Designing a minibinder for a Pirellulaceae DUF5063 protein

The target is a DUF5063 domain-containing protein from Pirellulaceae.

Target sequence: MLEPIDEFVETATQFCHLVEDHESEPLDRFIRKLQQFLPLMYYQAVKLPDVGSRSEPSYQREITHDQWQSLFGRLVQYLGVHDQYWIVHDVDLVADDVPEAILSSLADDVTDIWRDLKNGLLYWEAADEPLRRELIWQWRFHFYGHWSDHVIDAMRAVNRMCQEFEHDED

Starting binder: GEVMRRQLERFLAQAIRDYRESLGSLERYNAEQARDEPGIVRARLLYLLADHGRYIAYIRRALARV

The two are predicted to dock like this:
């Protein structure tokens, strides 16, 4: 049985490779793979240990905004009409009116998840034990702070697309 | 402690920068009156503000406990 950390890192690595190389996949195959990866990553992230932060990482490299924008833009073009979807967020925008719908993007969801995972993966293989502890802490911190919401939203969008694919095969 | 606070402050600074960029885009959209009915561009900008805002709130709560 694989340790929860090792399972998470293996899955995150495979997800990032899928996303980075998405153009080699037909759209339906890419979406079916997302259908598998998104719930698995959620499950594995919840099992990450709460190791605490004890040191300041001294790494000098993170995913830049330009790198994020480059991947985002390619995914938007690749997804086409399937990129955007409507949701209603629980936001405190309107006290006396119906909350406004907001427009989410599957490319945005996937790229944000990718960035938050990739930032740690850049260092994981060469990291010593103290750095690995900090990377685990950061993945878990950002899971609850940010990328878990994107996983949930993306799963909704992906589910709708897969429902359409099932009808097309008939 | 001090190490965690510095990390959280770095995360917060970046998140605030992203929020301000999205807010600036919304202000330019409103000022130019280039409104797209049924409000597609506005709806997207509101999503970005909500996303960044929630992350900022999360970081601030974490900072309060350091």
């Amino acid at each position: 049985m694989l340790e929860p950390i090792d399972e998470f890192v293996e899955t995150a690595t495979q997800f990032c490779h899928l996303v980075e190389d998405h153009e080699s996949e037909p759209l339906d195959r890419f979406i079916r793979k997302l259908q598998q990866f998104l719930p698995l990553m959620y499950y594995q992230a919840v099992k990450l240990p709460d190791v605490g932060s004890r040191s300041e990482p001294s790494y000098q490299r993170e995913i830049t905004h330009d790198q994020w924008q480059s991947l985002f833009g390619r995914l938007v073009q690749y997804l086409g009409v399937h990129d955007q979807y409507w949701i209603v967020h629980d936001v405190d925008l309107v006290a006396d009116d119906v909350p406004e719908a907001i427009l989410s993007s599957l490319a945005d969801d996937v790229t944000d998840i990718w960035r938050d995972l990739k930032n740690g993966l850049l260092y994981w293989e060469a990291a010593d034990e103290p750095l690995r502890r900090e990377l685990i802490w950061q993945w878990r911190f950002h899971f609850y702070g940010h990328w878990s919401d994107h996983v949930i939203d993306a799963m909704r969008a992906v589910n709708r697309m897969c429902q359409e694919f099932e009808h097309d095969e008939d | 402690g001090e190490v965690m606070r510095r990390q959280l402050e770095r995360f917060l600074a970046q998140a605030i920068r992203d929020y301000r960029e999205s807010l600036g885009s919304l202000e330019r959209y409103n000022a130019e009156q280039a409104r797209d009915e049924p409000g597609i561009v506005r709806a997207r900008l509101l999503y970005l503000l909500a996303d960044h805002g929630r992350y900022i709130a999360y970081i601030r709560r974490a900072l309060a406990r350091v």

Every structure here is computed, and every binding outcome is inferred from those models rather than measured.

1. Problem: How does a candidate with Q to K at position 7 and F to L at position 11 stack up against the starting binder? Solution: Roughly level in predicted binding, so the start remains the working design. Binder K7 trades packing on target P57 for contacts with S53, W137 and E134, the last a salt bridge. The smaller L11 keeps target F141 but loses Q138 and H142, so gain and loss may cancel.

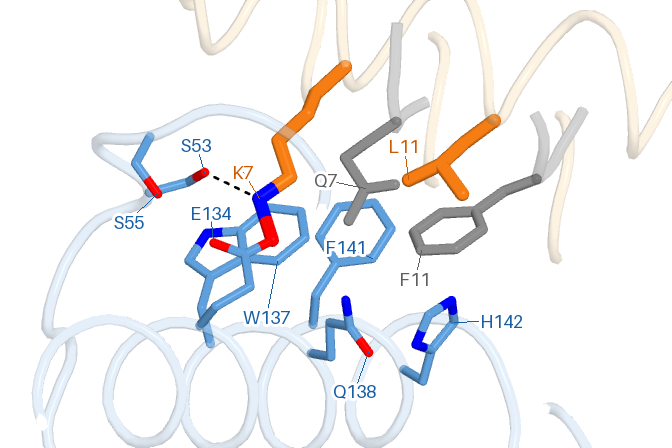
Positions 7 (Q to K) and 11 (F to L) near target E134 and F141, with old side chains gray, new ones orange and target residues blue. In every panel, a dashed line is a polar contact in that particular model; the text counts only contacts that most of the models share.

2. Problem: With L to A at position 8 and Y to I at position 47, would binding suffer? Solution: Yes, it is predicted to, and no reliable pose emerges. Binder L8 packs on target F141, while Y47 lies along the target's I102–S104 strand and hydrogen-bonds to D108 and H150. Alanine has less reach and isoleucine lacks the hydroxyl, so either could be responsible.

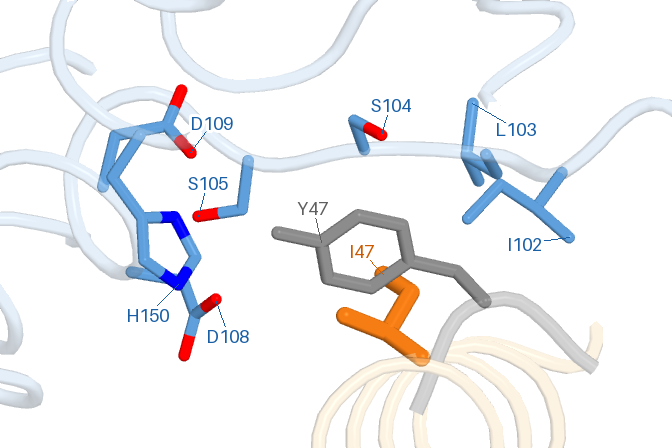
Y to I at position 47, with target I102, D108 and H150.

3. Problem: Is binding tighter, looser or the same with R to I at position 10 and F to D at position 11? Solution: Looser, by prediction, with the binder's placement uncertain. The mutations remove a salt bridge to target E62 and put a charge where a ring meets target F141, plausibly a costly place to bury one.

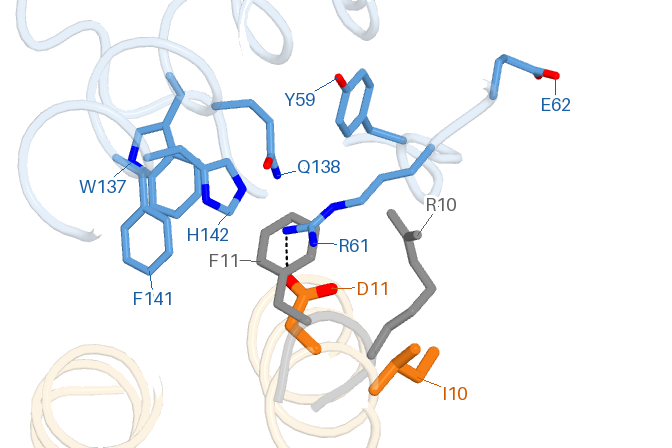
R to I at position 10 and F to D at position 11, near target E62 and F141.

4. Problem: Is binding enhanced by A to R at position 57 and Y to F at position 58? Solution: No, modelled binding is essentially unaltered, and neither mutation is kept. Binder position 57 makes no lasting target contact either way. F58 rests on target F141, Y144 and G145 just as tyrosine does, suggesting the hydroxyl is dispensable.

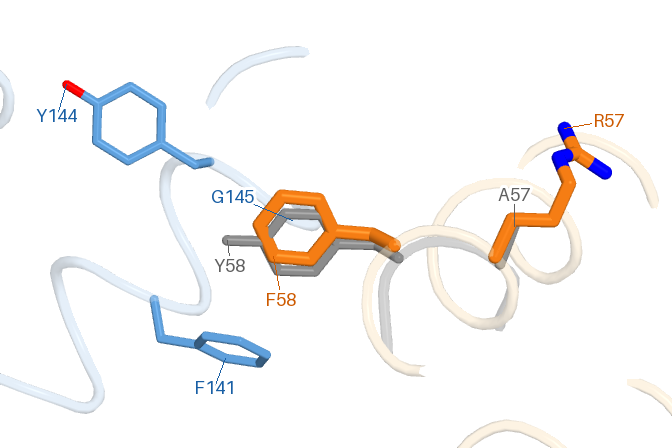
A to R at position 57 and Y to F at position 58, with target F141, Y144 and G145.

5. Problem: Should F to Y at position 11 with R to A at position 44 be avoided? Solution: Not necessarily; the pair is predicted to be neutral, and the working design stands. Binder Y11 adds packing on target W137 and a hydrogen bond to Q138. That may offset A44, which touches target L103 but gives up arginine's hydrogen bond there and its salt bridge to D108.

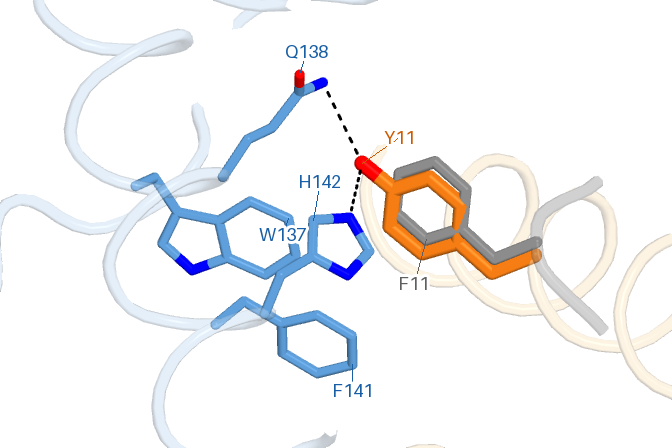
F to Y at position 11, with target W137, Q138, F141 and H142.

6. Problem: What verdict goes to R to D at both positions 10 and 44? Solution: Unfavourable; predicted binding goes down and the model finds no convincing pose. The arginines pair with target E62 and D108, so reversing their charges probably turns attraction into repulsion.

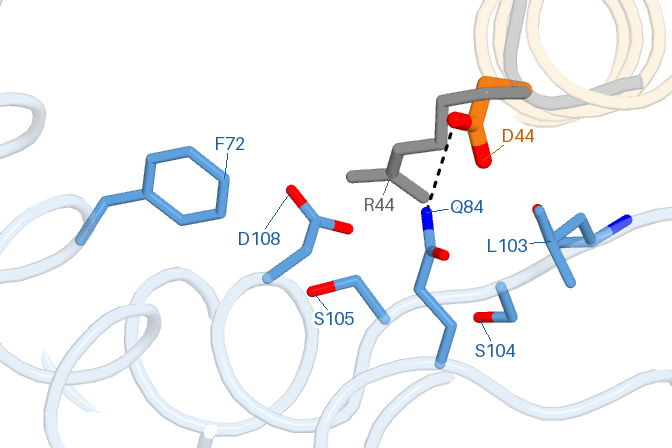
R to D at position 44, near target L103 and D108.

7. Problem: How does D to Q at position 36 with Y to R at position 47 compare with the working design? Solution: It falls behind in predicted binding, without a dependable pose. Binder D36 sits in a loop with no steady target contact, whereas Y47 engages the target's strand, D108 and H150. Neither mutation can be singled out.

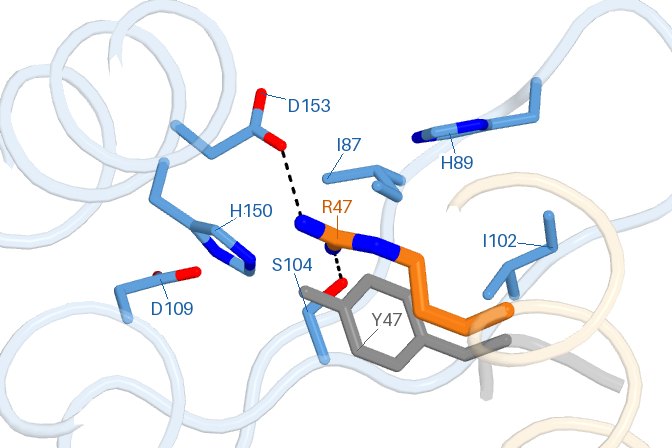
Y to R at position 47, with target S104, D109, H150 and D153.

8. Problem: Would binding suffer from A to V at position 43 and I to F at position 59? Solution: Yes, computed binding weakens and the pose is unresolved. Binder A43 nestles against target W86 and I102, its backbone hydrogen-bonded to L103, while I59 touches target F141. Extra bulk may crowd either spot.

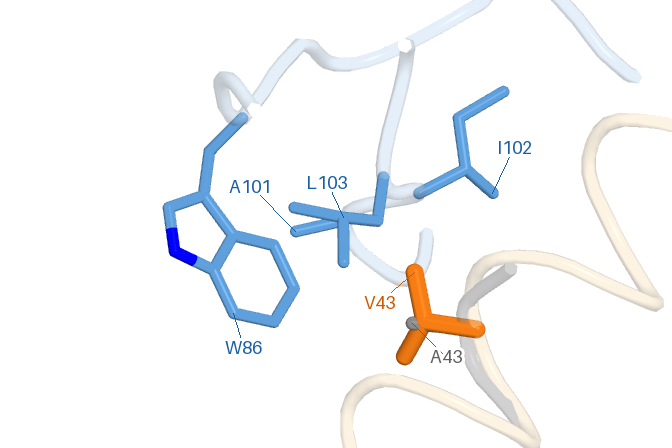
A to V at position 43, laid onto the earlier design's pose beside target W86, I102 and L103.

9. Problem: Tighter, looser or the same with Y to R at position 47 and Y to F at position 58? Solution: Predicted tighter, and this becomes the working design. Binder R47 gives up target D108 but forms salt bridges with D109 and D153, a natural match for this acidic patch. F58 keeps the same packing partners. Each mutation has appeared before without a gain, so context seems to matter.

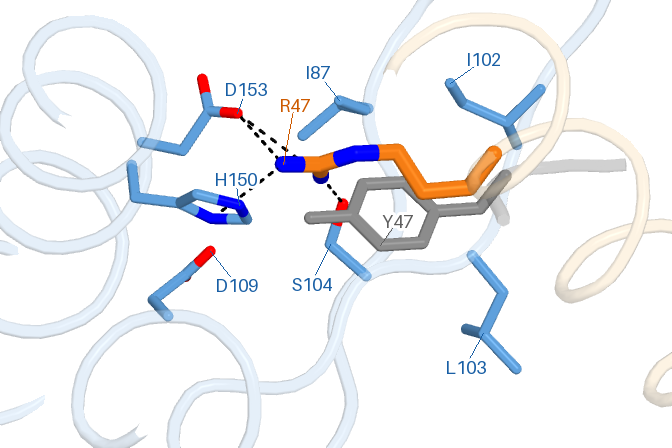
Y to R at position 47, near target D109, H150 and D153.

10. Problem: Do V to A at position 3 and R to K at position 44 enhance binding? Solution: No, they are expected to diminish it. Binder A3 only grazes the target loop at S55 and E56, where valine packs well. K44 touches target L103 but loses the D108 salt bridge. Binder R6 also lets go of target E56, hinting at a looser hold on that loop.

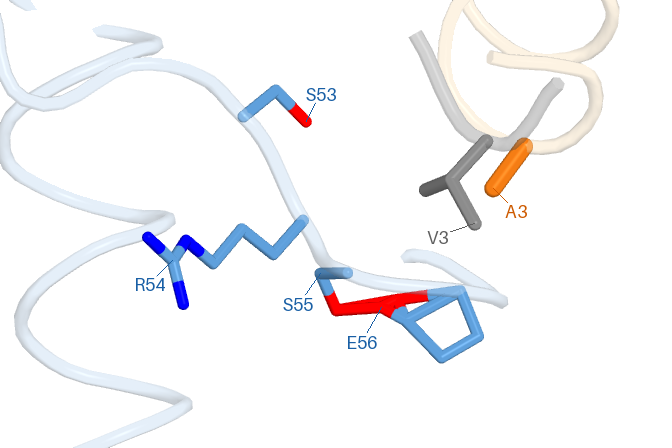
V to A at position 3, beside target S55 and E56.

11. Problem: Should R to L at position 47 with R to H at position 54 be avoided? Solution: Yes, predicted binding drops sharply, leaving no trustworthy pose. The binder's R47 pairs with target D109 and D153, and its R54 with target D149. Leucine and a mostly neutral histidine are unlikely to replace those salt bridges.

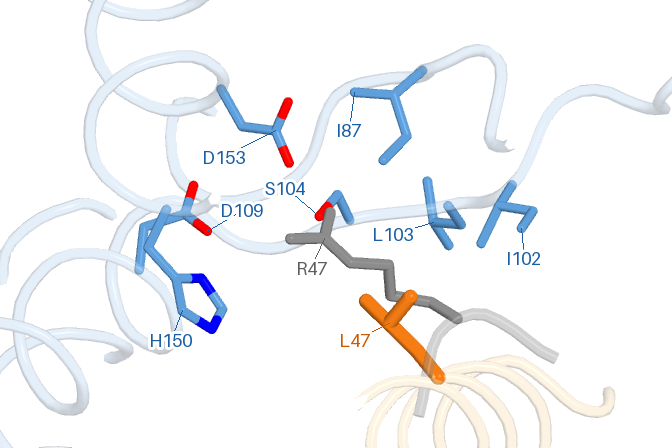
R to L at position 47, with target D109, H150 and D153.

12. Problem: What is the verdict on Q to K at position 7 with Y to H at position 55? Solution: Neutral; modelled binding is flat and the working design stays. Binder K7 turns a hydrogen bond with target E134 into a salt bridge and reaches S53 and the S55 backbone. H55 loses target H142 but picks up H146, so the changes may balance.

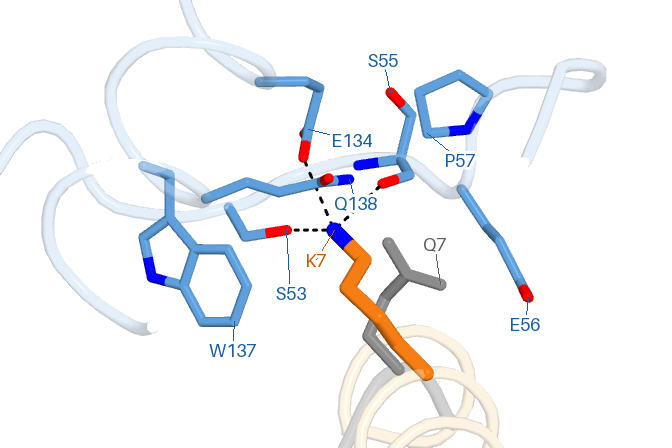
Q to K at position 7, with target S53, S55, E134 and W137.

13. Problem: How does R to Y at position 47 with Y to H at position 55 stack up? Solution: Ahead in predicted binding, making it the working design. Binder Y47 exchanges its salt bridges for broader packing along the target strand and a hydrogen bond to D108, while H55 settles on target H146. Elsewhere, binder D18 gains a salt bridge to target R115 and binder E21 meets target H65, so a shift in overall fit may contribute.

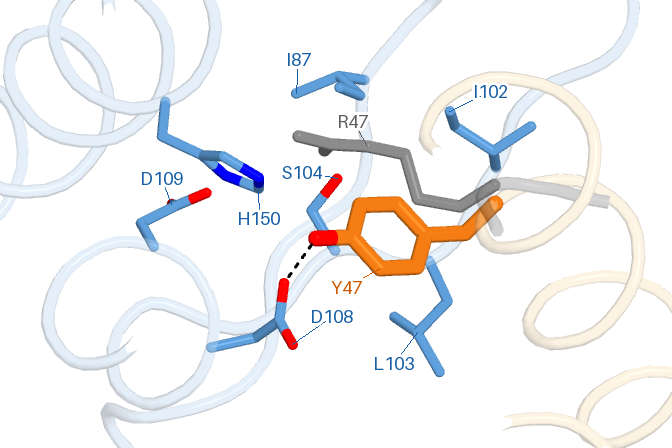
R to Y at position 47, beside target I102, L103, S104 and D108.

14. Problem: With D to R at position 18 and Y to R at position 47, would binding suffer? Solution: Yes, and the predicted loss is large. Binder D18 pairs with target R61 and R115, whereas R18 faces R115 with a like charge and no acidic partner. R47 recovers its salt bridges to target D109 and D153, so the unrelieved repulsion is a plausible cause, though not an isolated one.

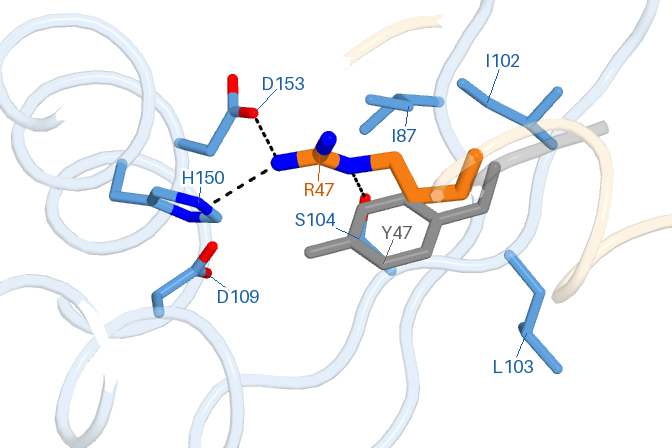
Y to R at position 47, with target S104, D109 and D153.

15. Problem: Tighter, looser or the same with A to G at position 43 and F to Y at position 58? Solution: Much looser, the model predicts. Binder G43 keeps its backbone hydrogen bond to target L103 but no longer packs on L103 or W86. Y58 has the same partners as phenylalanine, which points suspicion at glycine, a residue that also tends to destabilise helices.

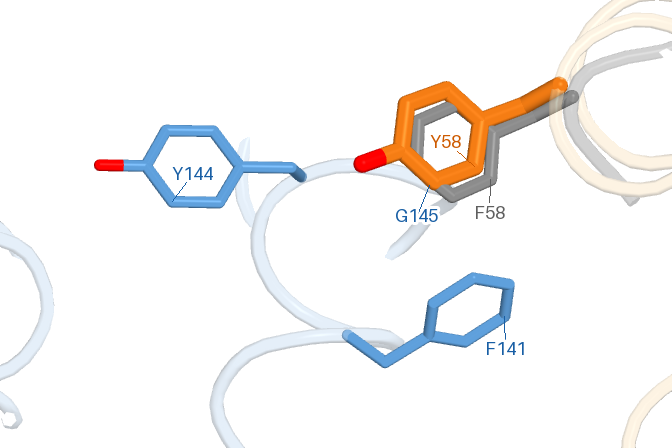
F to Y at position 58, against target F141, Y144 and G145.

16. Problem: Is binding enhanced by Q to K at position 7 and L to R at position 46? Solution: Yes, predicted binding rises, and both mutations enter the working design. Binder K7 again engages target E134, S53 and S55. R46 retains leucine's packing, hydrogen-bonds to the target's A101 backbone and takes over the salt bridge to target E100 from binder R42. Both place positive charge beside acids, and either may help.

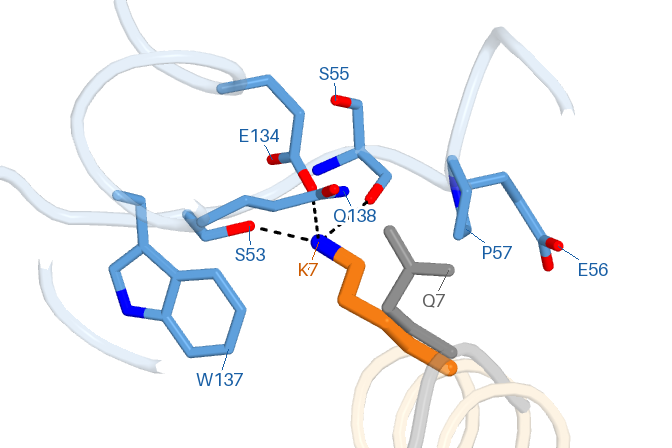
Q to K at position 7, near target S53, P57, E134 and W137.

17. Problem: On this background, should D to R at position 18 with Y to R at position 47 be avoided? Solution: No, the pair boosts predicted binding and is carried forward. Binder R18 still lies near target R115, but now packs against it and forms a salt bridge with D116. R47 pairs with target D108 and D109 and hydrogen-bonds to S104 and H150. These new partners may explain the reversal from candidate 14, although the contacts do not show how binder K7 and R46 would enable them.

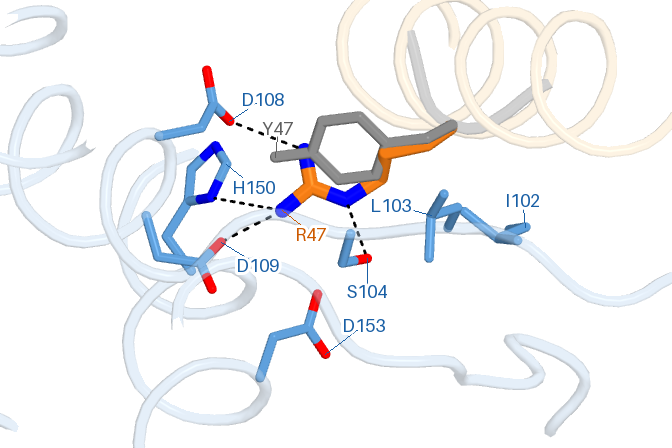
Y to R at position 47, with target S104, D108, D109 and H150.

18. Problem: What verdict goes to R to I at position 6 with R to L at position 46? Solution: Neutral; computed binding is flat, so neither is adopted. Binder I6 loses the salt bridge to target E56. L46 packs on target E100 and I102, while binder R42 resumes pairing with E100, perhaps compensating.

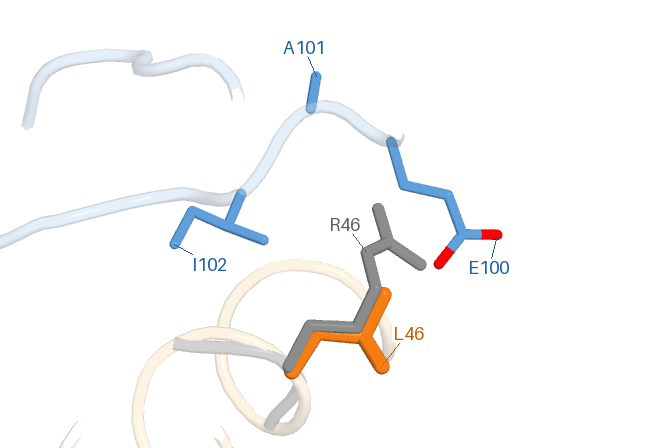
R to L at position 46, beside target E100, A101 and I102.

Candidate 17 is the best overall, with a confidently modelled interface and far better predicted binding than the start. Its new residues are K7, R18, R46, R47, H55 and F58.

Final binder: GEVMRRKLERFLAQAIRRYRESLGSLERYNAEQARDEPGIVRARLRRLLADHGRHIAFIRRALARV

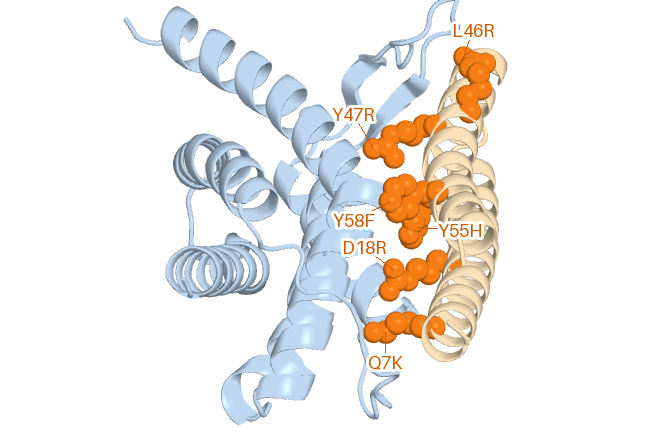
The final complex, with the target pale blue, the binder pale orange and side chains changed from the start as orange spheres.

The predictions favour a hydrophobic cluster around target F141, supplied by binder L8, F11, F58, I59 and A62, with leucine or tyrosine also tolerated at position 11. Binder V3 covers the target loop at S55. Against the target strand, alanine appears the right size for binder position 43, where the backbone bonds to target L103.

The target's acids mostly favour long, positive side chains: binder K7 for E134, R54 for D149, and R46 or R42 for E100. Binder position 47 suits tyrosine or arginine, which can both pack and hydrogen-bond, with the preference depending on context. Binder R18 is favoured only in the model where it reaches target D116.

The predictions discourage aspartate at binder positions 10, 11 and 44, aliphatic residues at 47, glycine or valine at 43, and losing the arginine at 54. Because every candidate pairs two mutations, these are warnings about combinations rather than proof against any single residue.